Scientist: The target is thioredoxin from Roseimicrobium: MITITDANFEAEVSDSSLPVIVDVWGDHCGSCRAMEPVLKQIATEREGQLKLCKLNLYDAPATGLRFNIRALPTFLFFKEGELVGRHSGTISKDGLLRVGGLL

The starting nanobody, numbered sequentially along its chain, is: QVQLVESGGGLVQAGGSLRLSCAASGFTFSPYLFRWYRQAPGKEREWVAAISYNAHFTYYADSVKGRFTISRDNAKNTVYLQMNSLKPEDTAVYYCNVLQLSHGDQLEEYWGQGTQVTVSA

All structures and binding outcomes here are computed predictions, not laboratory measurements.

How does S30->R, in the binder's CDR1, stack up against the starting design?

Colleague: Roughly level in predicted binding. The serine has no steady target contact, while arginine forms a salt bridge with target D27 and a backbone hydrogen bond to target Y58. Binder L101 loses its packing on target H28, which may offset the gain. The starting design remains the reference.

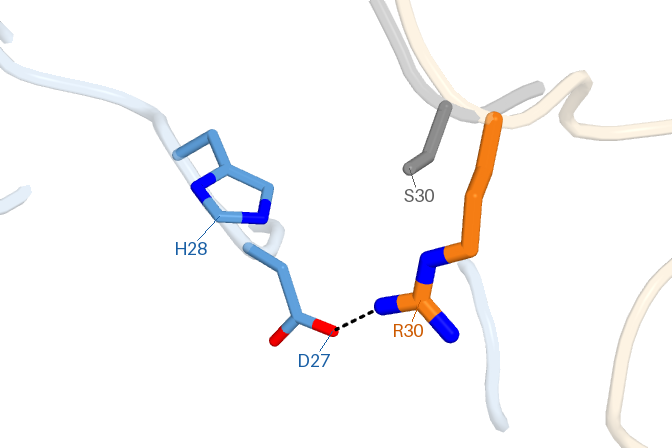
S30->R near target D27 and H28, with the old side chain gray, the new one orange and target residues blue. Here and below, any dashes link polar atoms that lie close in one sampled model; the text counts only contacts that most of the models share.

Scientist: Say we put N54->R into CDR2. Gain, loss or no real change?

Colleague: A predicted gain. Asparagine makes no lasting contact, but arginine forms salt bridges with target D27 and D59, hydrogen-bonds to target N56 and packs on target Y58. Its long, positive side chain seems well suited to these two acidic loop residues. This candidate becomes the reference.

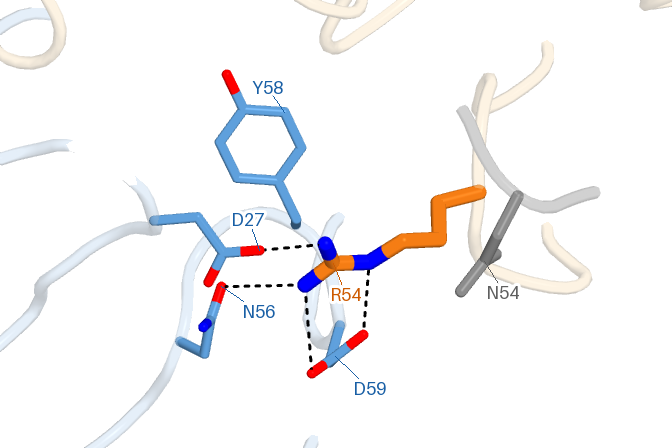
N54->R with target D27, N56, Y58 and D59.

Scientist: Is S52->V, also in CDR2, a gain-of-affinity substitution?

Colleague: No, predicted affinity falls sharply. The serine rests against target P61, and with valine no reliable binding arrangement emerges. A branched side chain may be too bulky here, though there are no dependable contacts to confirm that.

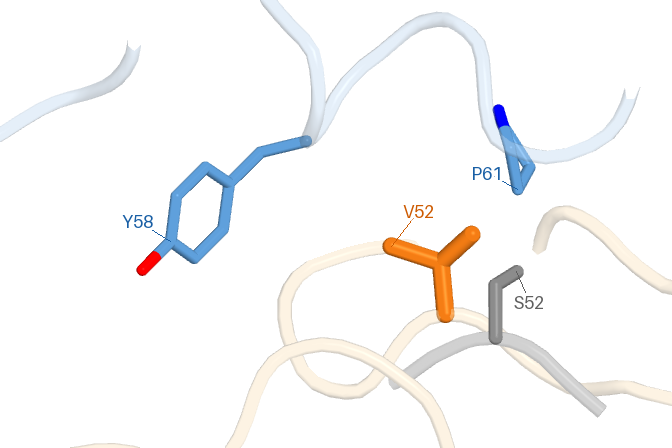
S52->V with target Y58 and P61.

Scientist: Does R54->Q strengthen or weaken the complex?

Colleague: It weakens the modelled complex. Glutamine keeps none of arginine's contacts with target D27, N56, Y58 and D59. Both neutral amides, asparagine and glutamine, fail to engage this patch, which suggests that charge and reach matter. Arginine stays.

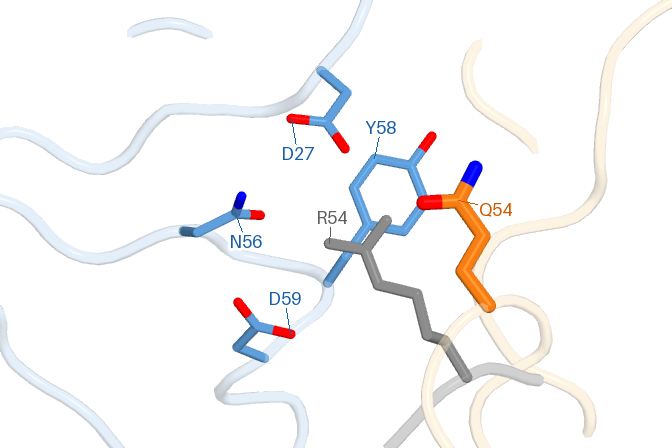
R54->Q with target D27, N56, Y58 and D59.

Scientist: Tell me whether F57->L in CDR2 improves affinity.

Colleague: No, predicted affinity holds steady. The phenylalanine covers the target's helical residues P61, A62 and L65, whereas the smaller leucine reaches only P61. Binder L33 and Y59 gain packing on that proline, perhaps compensating. The reference keeps phenylalanine.

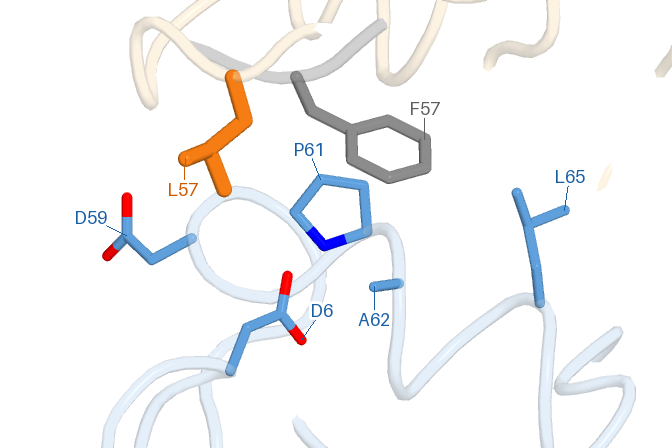
F57->L with target P61, A62 and L65.

Scientist: I'm deciding whether to order L107->N, in CDR3. Does it bind better or worse than the reference?

Colleague: Worse, by prediction. The leucine packs against target R70, and their backbones share a hydrogen bond. Asparagine loses both interactions. Although it could in principle make the same backbone bond, the nonpolar side chain probably holds this stretch of CDR3 against the target.

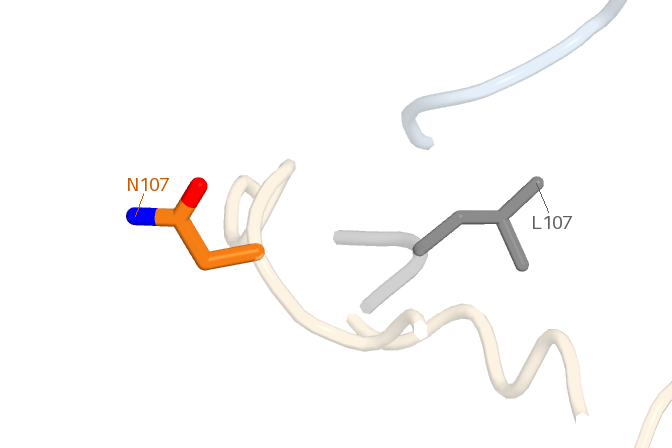
L107->N, with the old binder laid onto the new pose and no target residue close enough to be drawn.

Scientist: How does binder F57->W compare with the reference?

Colleague: About even in predicted binding. Tryptophan lies on the same target residues as phenylalanine: P61, A62 and L65. With leucine also level, this position appears to accept hydrophobic side chains of quite different sizes. The reference is unchanged.

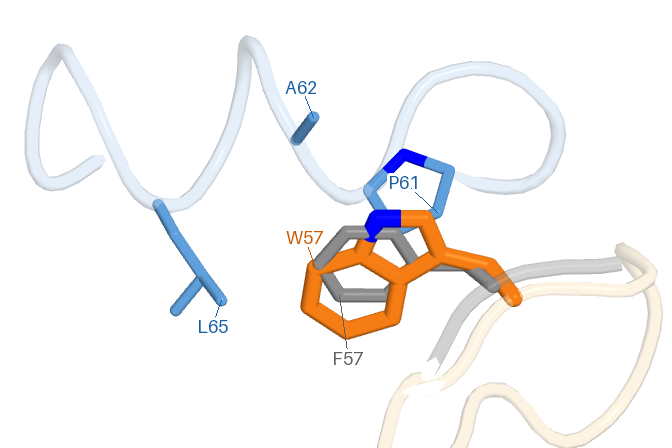
F57->W with target P61, A62 and L65.

Scientist: Suppose we make Y32->I in CDR1. Gain, loss or neither?

Colleague: A predicted loss. The tyrosine packs on target L57, Y58 and P61 and hydrogen-bonds to the proline's backbone. Isoleucine keeps only L57 and Y58, and binder R54 loses its hydrogen bond to target N56. A shorter side chain with no hydroxyl apparently cannot span this site.

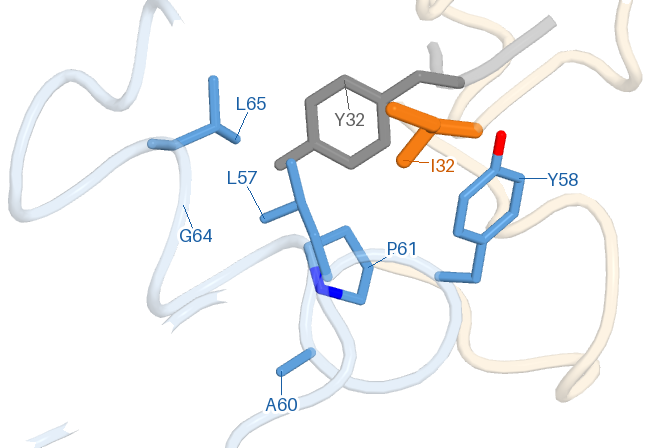
Y32->I with target L57, Y58 and P61.

Scientist: Does F29->L in CDR1 raise affinity?

Colleague: No, computed affinity is essentially unchanged. Both side chains lean on target H28, so that contact does not seem to need an aromatic ring. Phenylalanine stays.

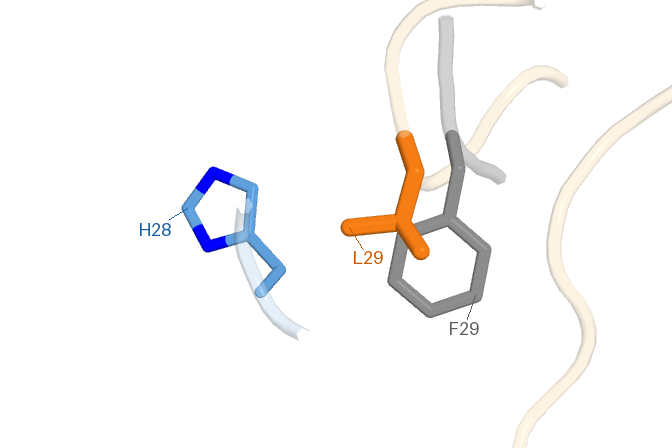
F29->L with target H28.

Scientist: Does binder Y32->W make the complex stronger or weaker?

Colleague: Weaker, in the prediction. Tryptophan only grazes target Y58, giving up tyrosine's packing and hydrogen bond. The binder shifts, and its R54 loses contact with target N56 and Y58. In this reference, tyrosine seems to fit better than either a smaller or a larger replacement.

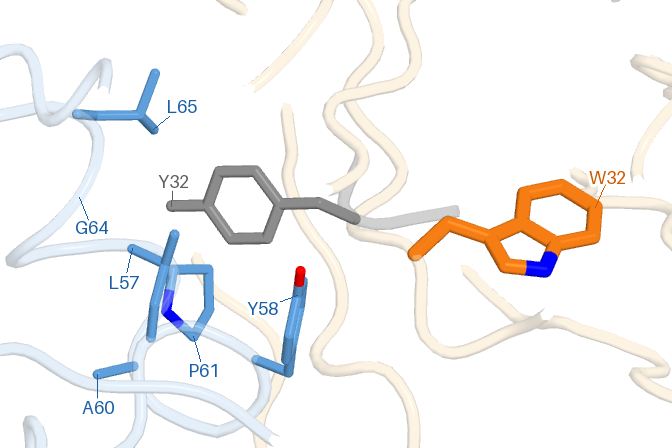
Y32->W with target L57, Y58 and P61.

Scientist: Would S30->G in CDR1 improve affinity?

Colleague: Yes, predicted affinity improves. The serine just brushes target Y58 and the glycine just brushes target H28, but the binder settles differently. Its P31 now packs on target D27 and Y58, and its L33 on Y58, while its Y32 leaves target L57, Y58 and P61. Glycine's backbone freedom may allow a fit that serine and arginine do not favor. This is the new reference, and it shows that tyrosine's contacts matter only in context.

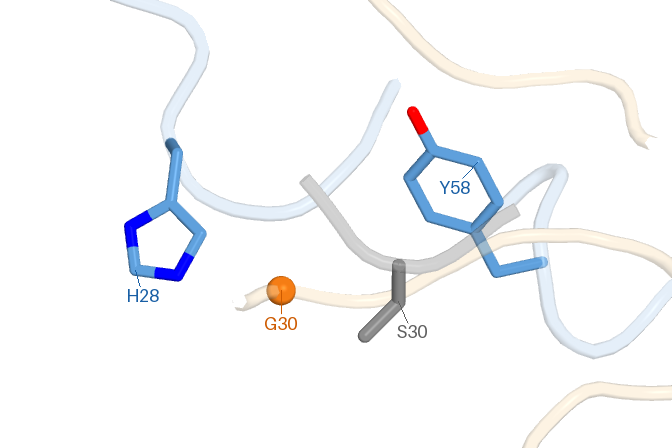
S30->G with target H28 and Y58.

Scientist: I'm considering ordering L99->F, in CDR3. Better or worse?

Colleague: Much worse in predicted binding. The leucine lightly touches target L57, Y58 and I69, and phenylalanine lightly touches Y58, I69 and R70. Those contacts don't explain so large a drop. The ring might crowd the base of CDR3.

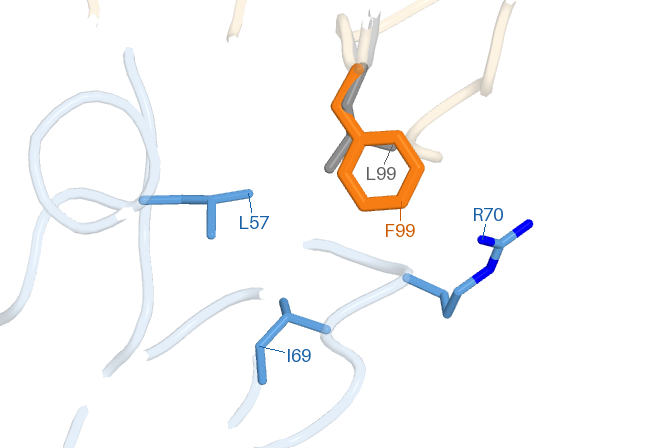
L99->F with target L57, I69 and R70.

Scientist: Where does P31->T, in CDR1, stand against the reference?

Colleague: Far behind in the prediction. The proline sits against target D27 and Y58, while threonine only skims H28 and Y58. Binder Y53 also loses its backbone hydrogen bond with target Y58. Proline's rigid ring probably both supplies packing and shapes the loop.

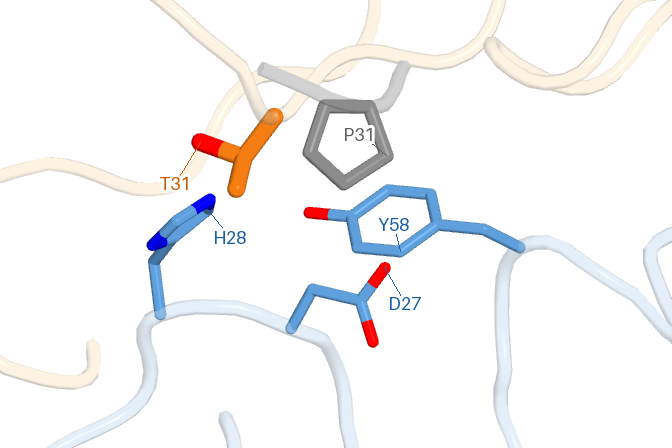
P31->T with target D27, H28 and Y58.

Scientist: Say we introduce L101->E in CDR3. Gain, loss or no real change?

Colleague: A computed loss. The leucine packs on target C29 and L72, with a backbone hydrogen bond to target Y58. Glutamate keeps that bond and the L72 contact, packs on Y58, and adds hydrogen bonds to Y58 and the C29 backbone. Those additions probably cannot repay the cost of taking a charge out of water into a partly nonpolar site.

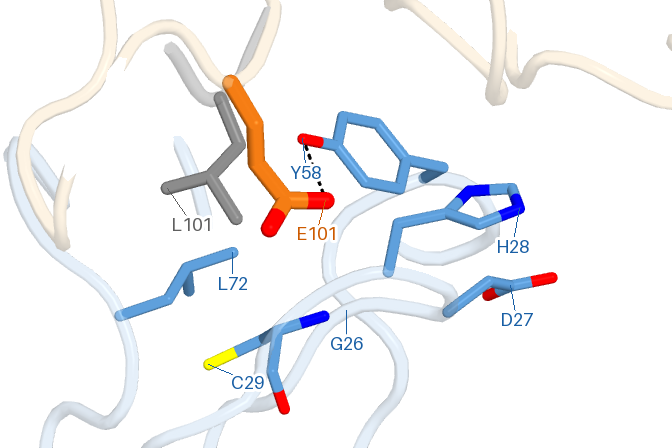
L101->E with target C29, Y58 and L72.

Scientist: Is Q100->T, in CDR3, an affinity gain?

Colleague: No, predicted affinity drops steeply. The glutamine makes only glancing contact with target Y58, and threonine makes no steady contact. That is too little to account for the result, though a branched side chain might alter the loop's shape.

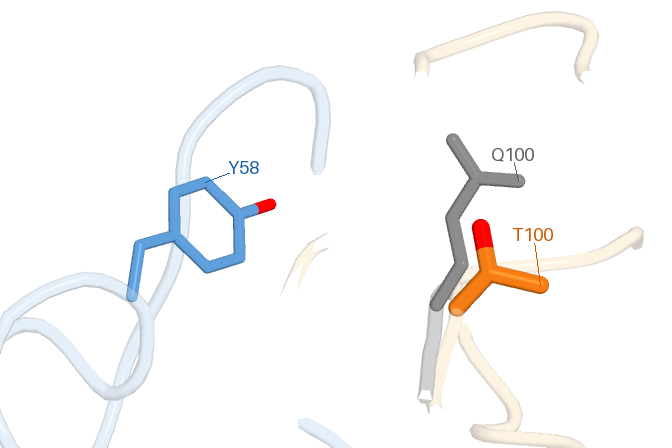
Q100->T with target Y58.

Scientist: Does E109->F in CDR3 strengthen or weaken the complex?

Colleague: It is predicted to weaken it. The glutamate forms a salt bridge with target R70. Phenylalanine packs against that arginine instead, which appears to be a poor substitute for an opposite charge.

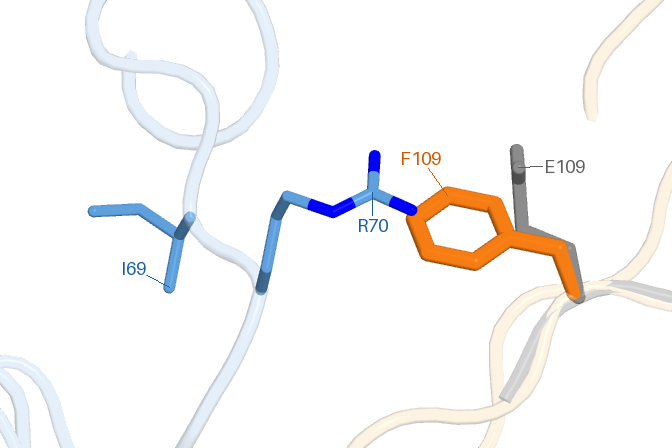
E109->F with target I69 and R70.

Scientist: Tell me whether binder E109->D improves affinity.

Colleague: Yes, modelled affinity rises. Aspartate keeps the salt bridge with target R70, and binder F29 gains packing on target H28. The shorter side chain may hold the charge pair with less flexibility, although the contacts don't settle the reason. This candidate becomes the reference.

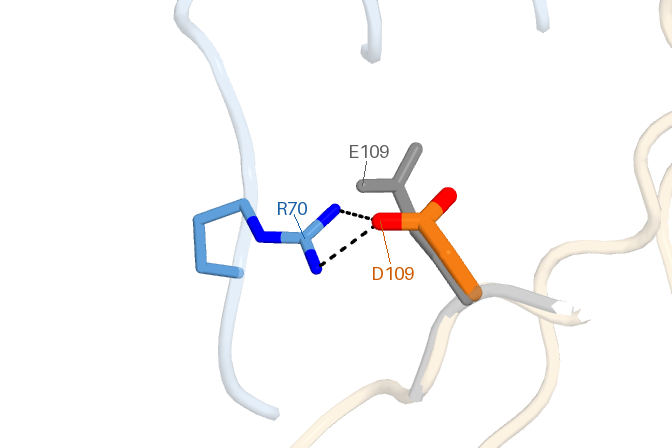
E109->D with target R70.

Scientist: Would binder Q100->T be worth ordering on this new reference? Better or worse?

Colleague: Worse in predicted binding, though less severely than before. Both residues merely brush target Y58, and binder G30 loses its backbone hydrogen bond to target H28. A loss in both backgrounds suggests that glutamine helps indirectly, so it stays.

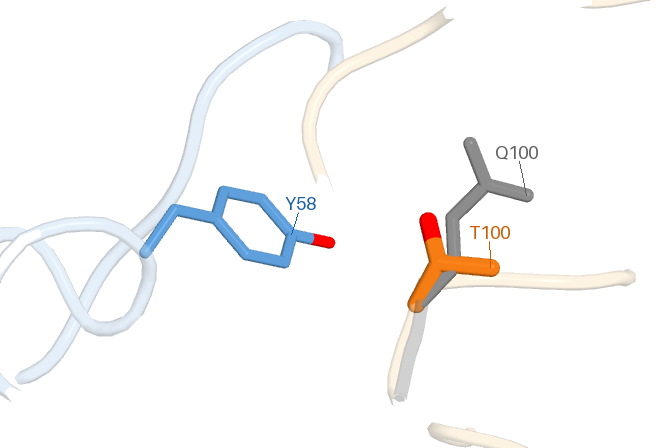
Q100->T with target Y58.

Scientist: How does Y53->S, in CDR2, measure up?

Colleague: It falls behind in the prediction. Serine retains tyrosine's backbone hydrogen bond and packing with target Y58, and adds a hydrogen bond to target D59. However, binder F29 and G30 lose their contacts with target H28, and binder P31 comes off target Y58. The tyrosine ring may brace the neighboring CDR1, so the reference keeps it.

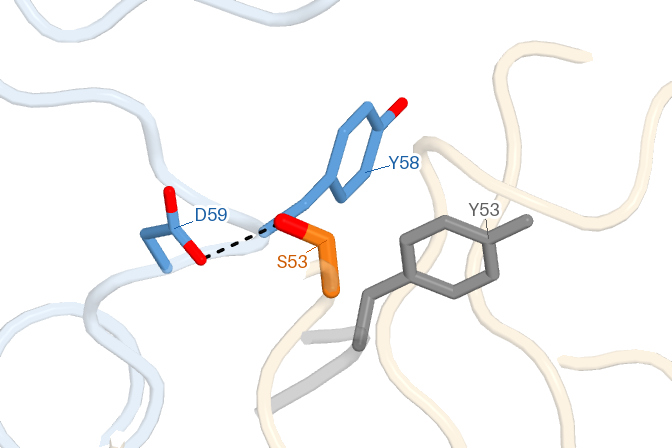
Y53->S with target Y58 and D59.

Scientist: Which design is best overall?

Colleague: The one carrying S30->G/N54->R/E109->D. It is predicted to bind far better than the starting design, with a confidently modelled interface.

Its sequence is: QVQLVESGGGLVQAGGSLRLSCAASGFTFGPYLFRWYRQAPGKEREWVAAISYRAHFTYYADSVKGRFTISRDNAKNTVYLQMNSLKPEDTAVYYCNVLQLSHGDQLEDYWGQGTQVTVSA

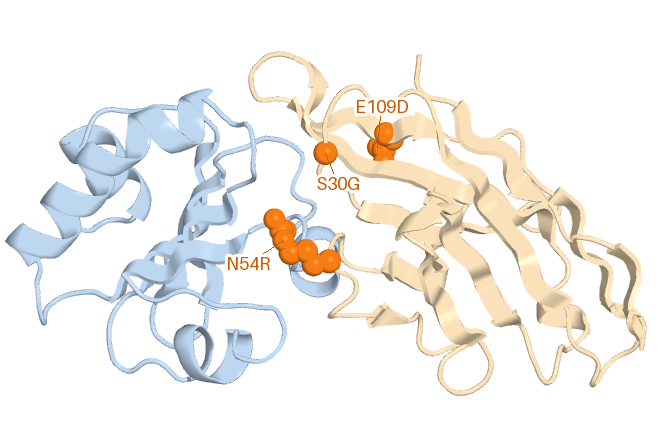
The final complex, with the target pale blue, the binder pale orange and side chains that differ from the start as orange spheres.

Scientist: What does this target want from a binder?

Colleague: The predictions favor opposite charges at two sites: arginine at binder position 54 for target D27 and D59, and an acid at 109, preferably aspartate, for target R70.

Around target Y58, they favor a closely fitted CDR1 and CDR2, with glycine at 30, proline at 31, a small serine at 52 and tyrosine at 53. Tyrosine also fares best at 32, though its replacements are compared only before the binder shifts.

In CDR3, they favor leucine at 101 against target C29 and L72, and leucine at 107 against target L57 and the I69 to L72 loop. Binder D105 and L107 also form backbone hydrogen bonds with that loop. Binder positions 29 and 57 appear more forgiving of hydrophobic swaps.

The predictions argue against polar or charged replacements for those two leucines, neutral residues at the salt bridges, and extra bulk at binder positions 52 and 99. They also favor leaving binder Q100 in place, despite its slight contact. An added hydrogen bond or salt bridge is not enough in itself, since it seems to help only when the surrounding loops still fit.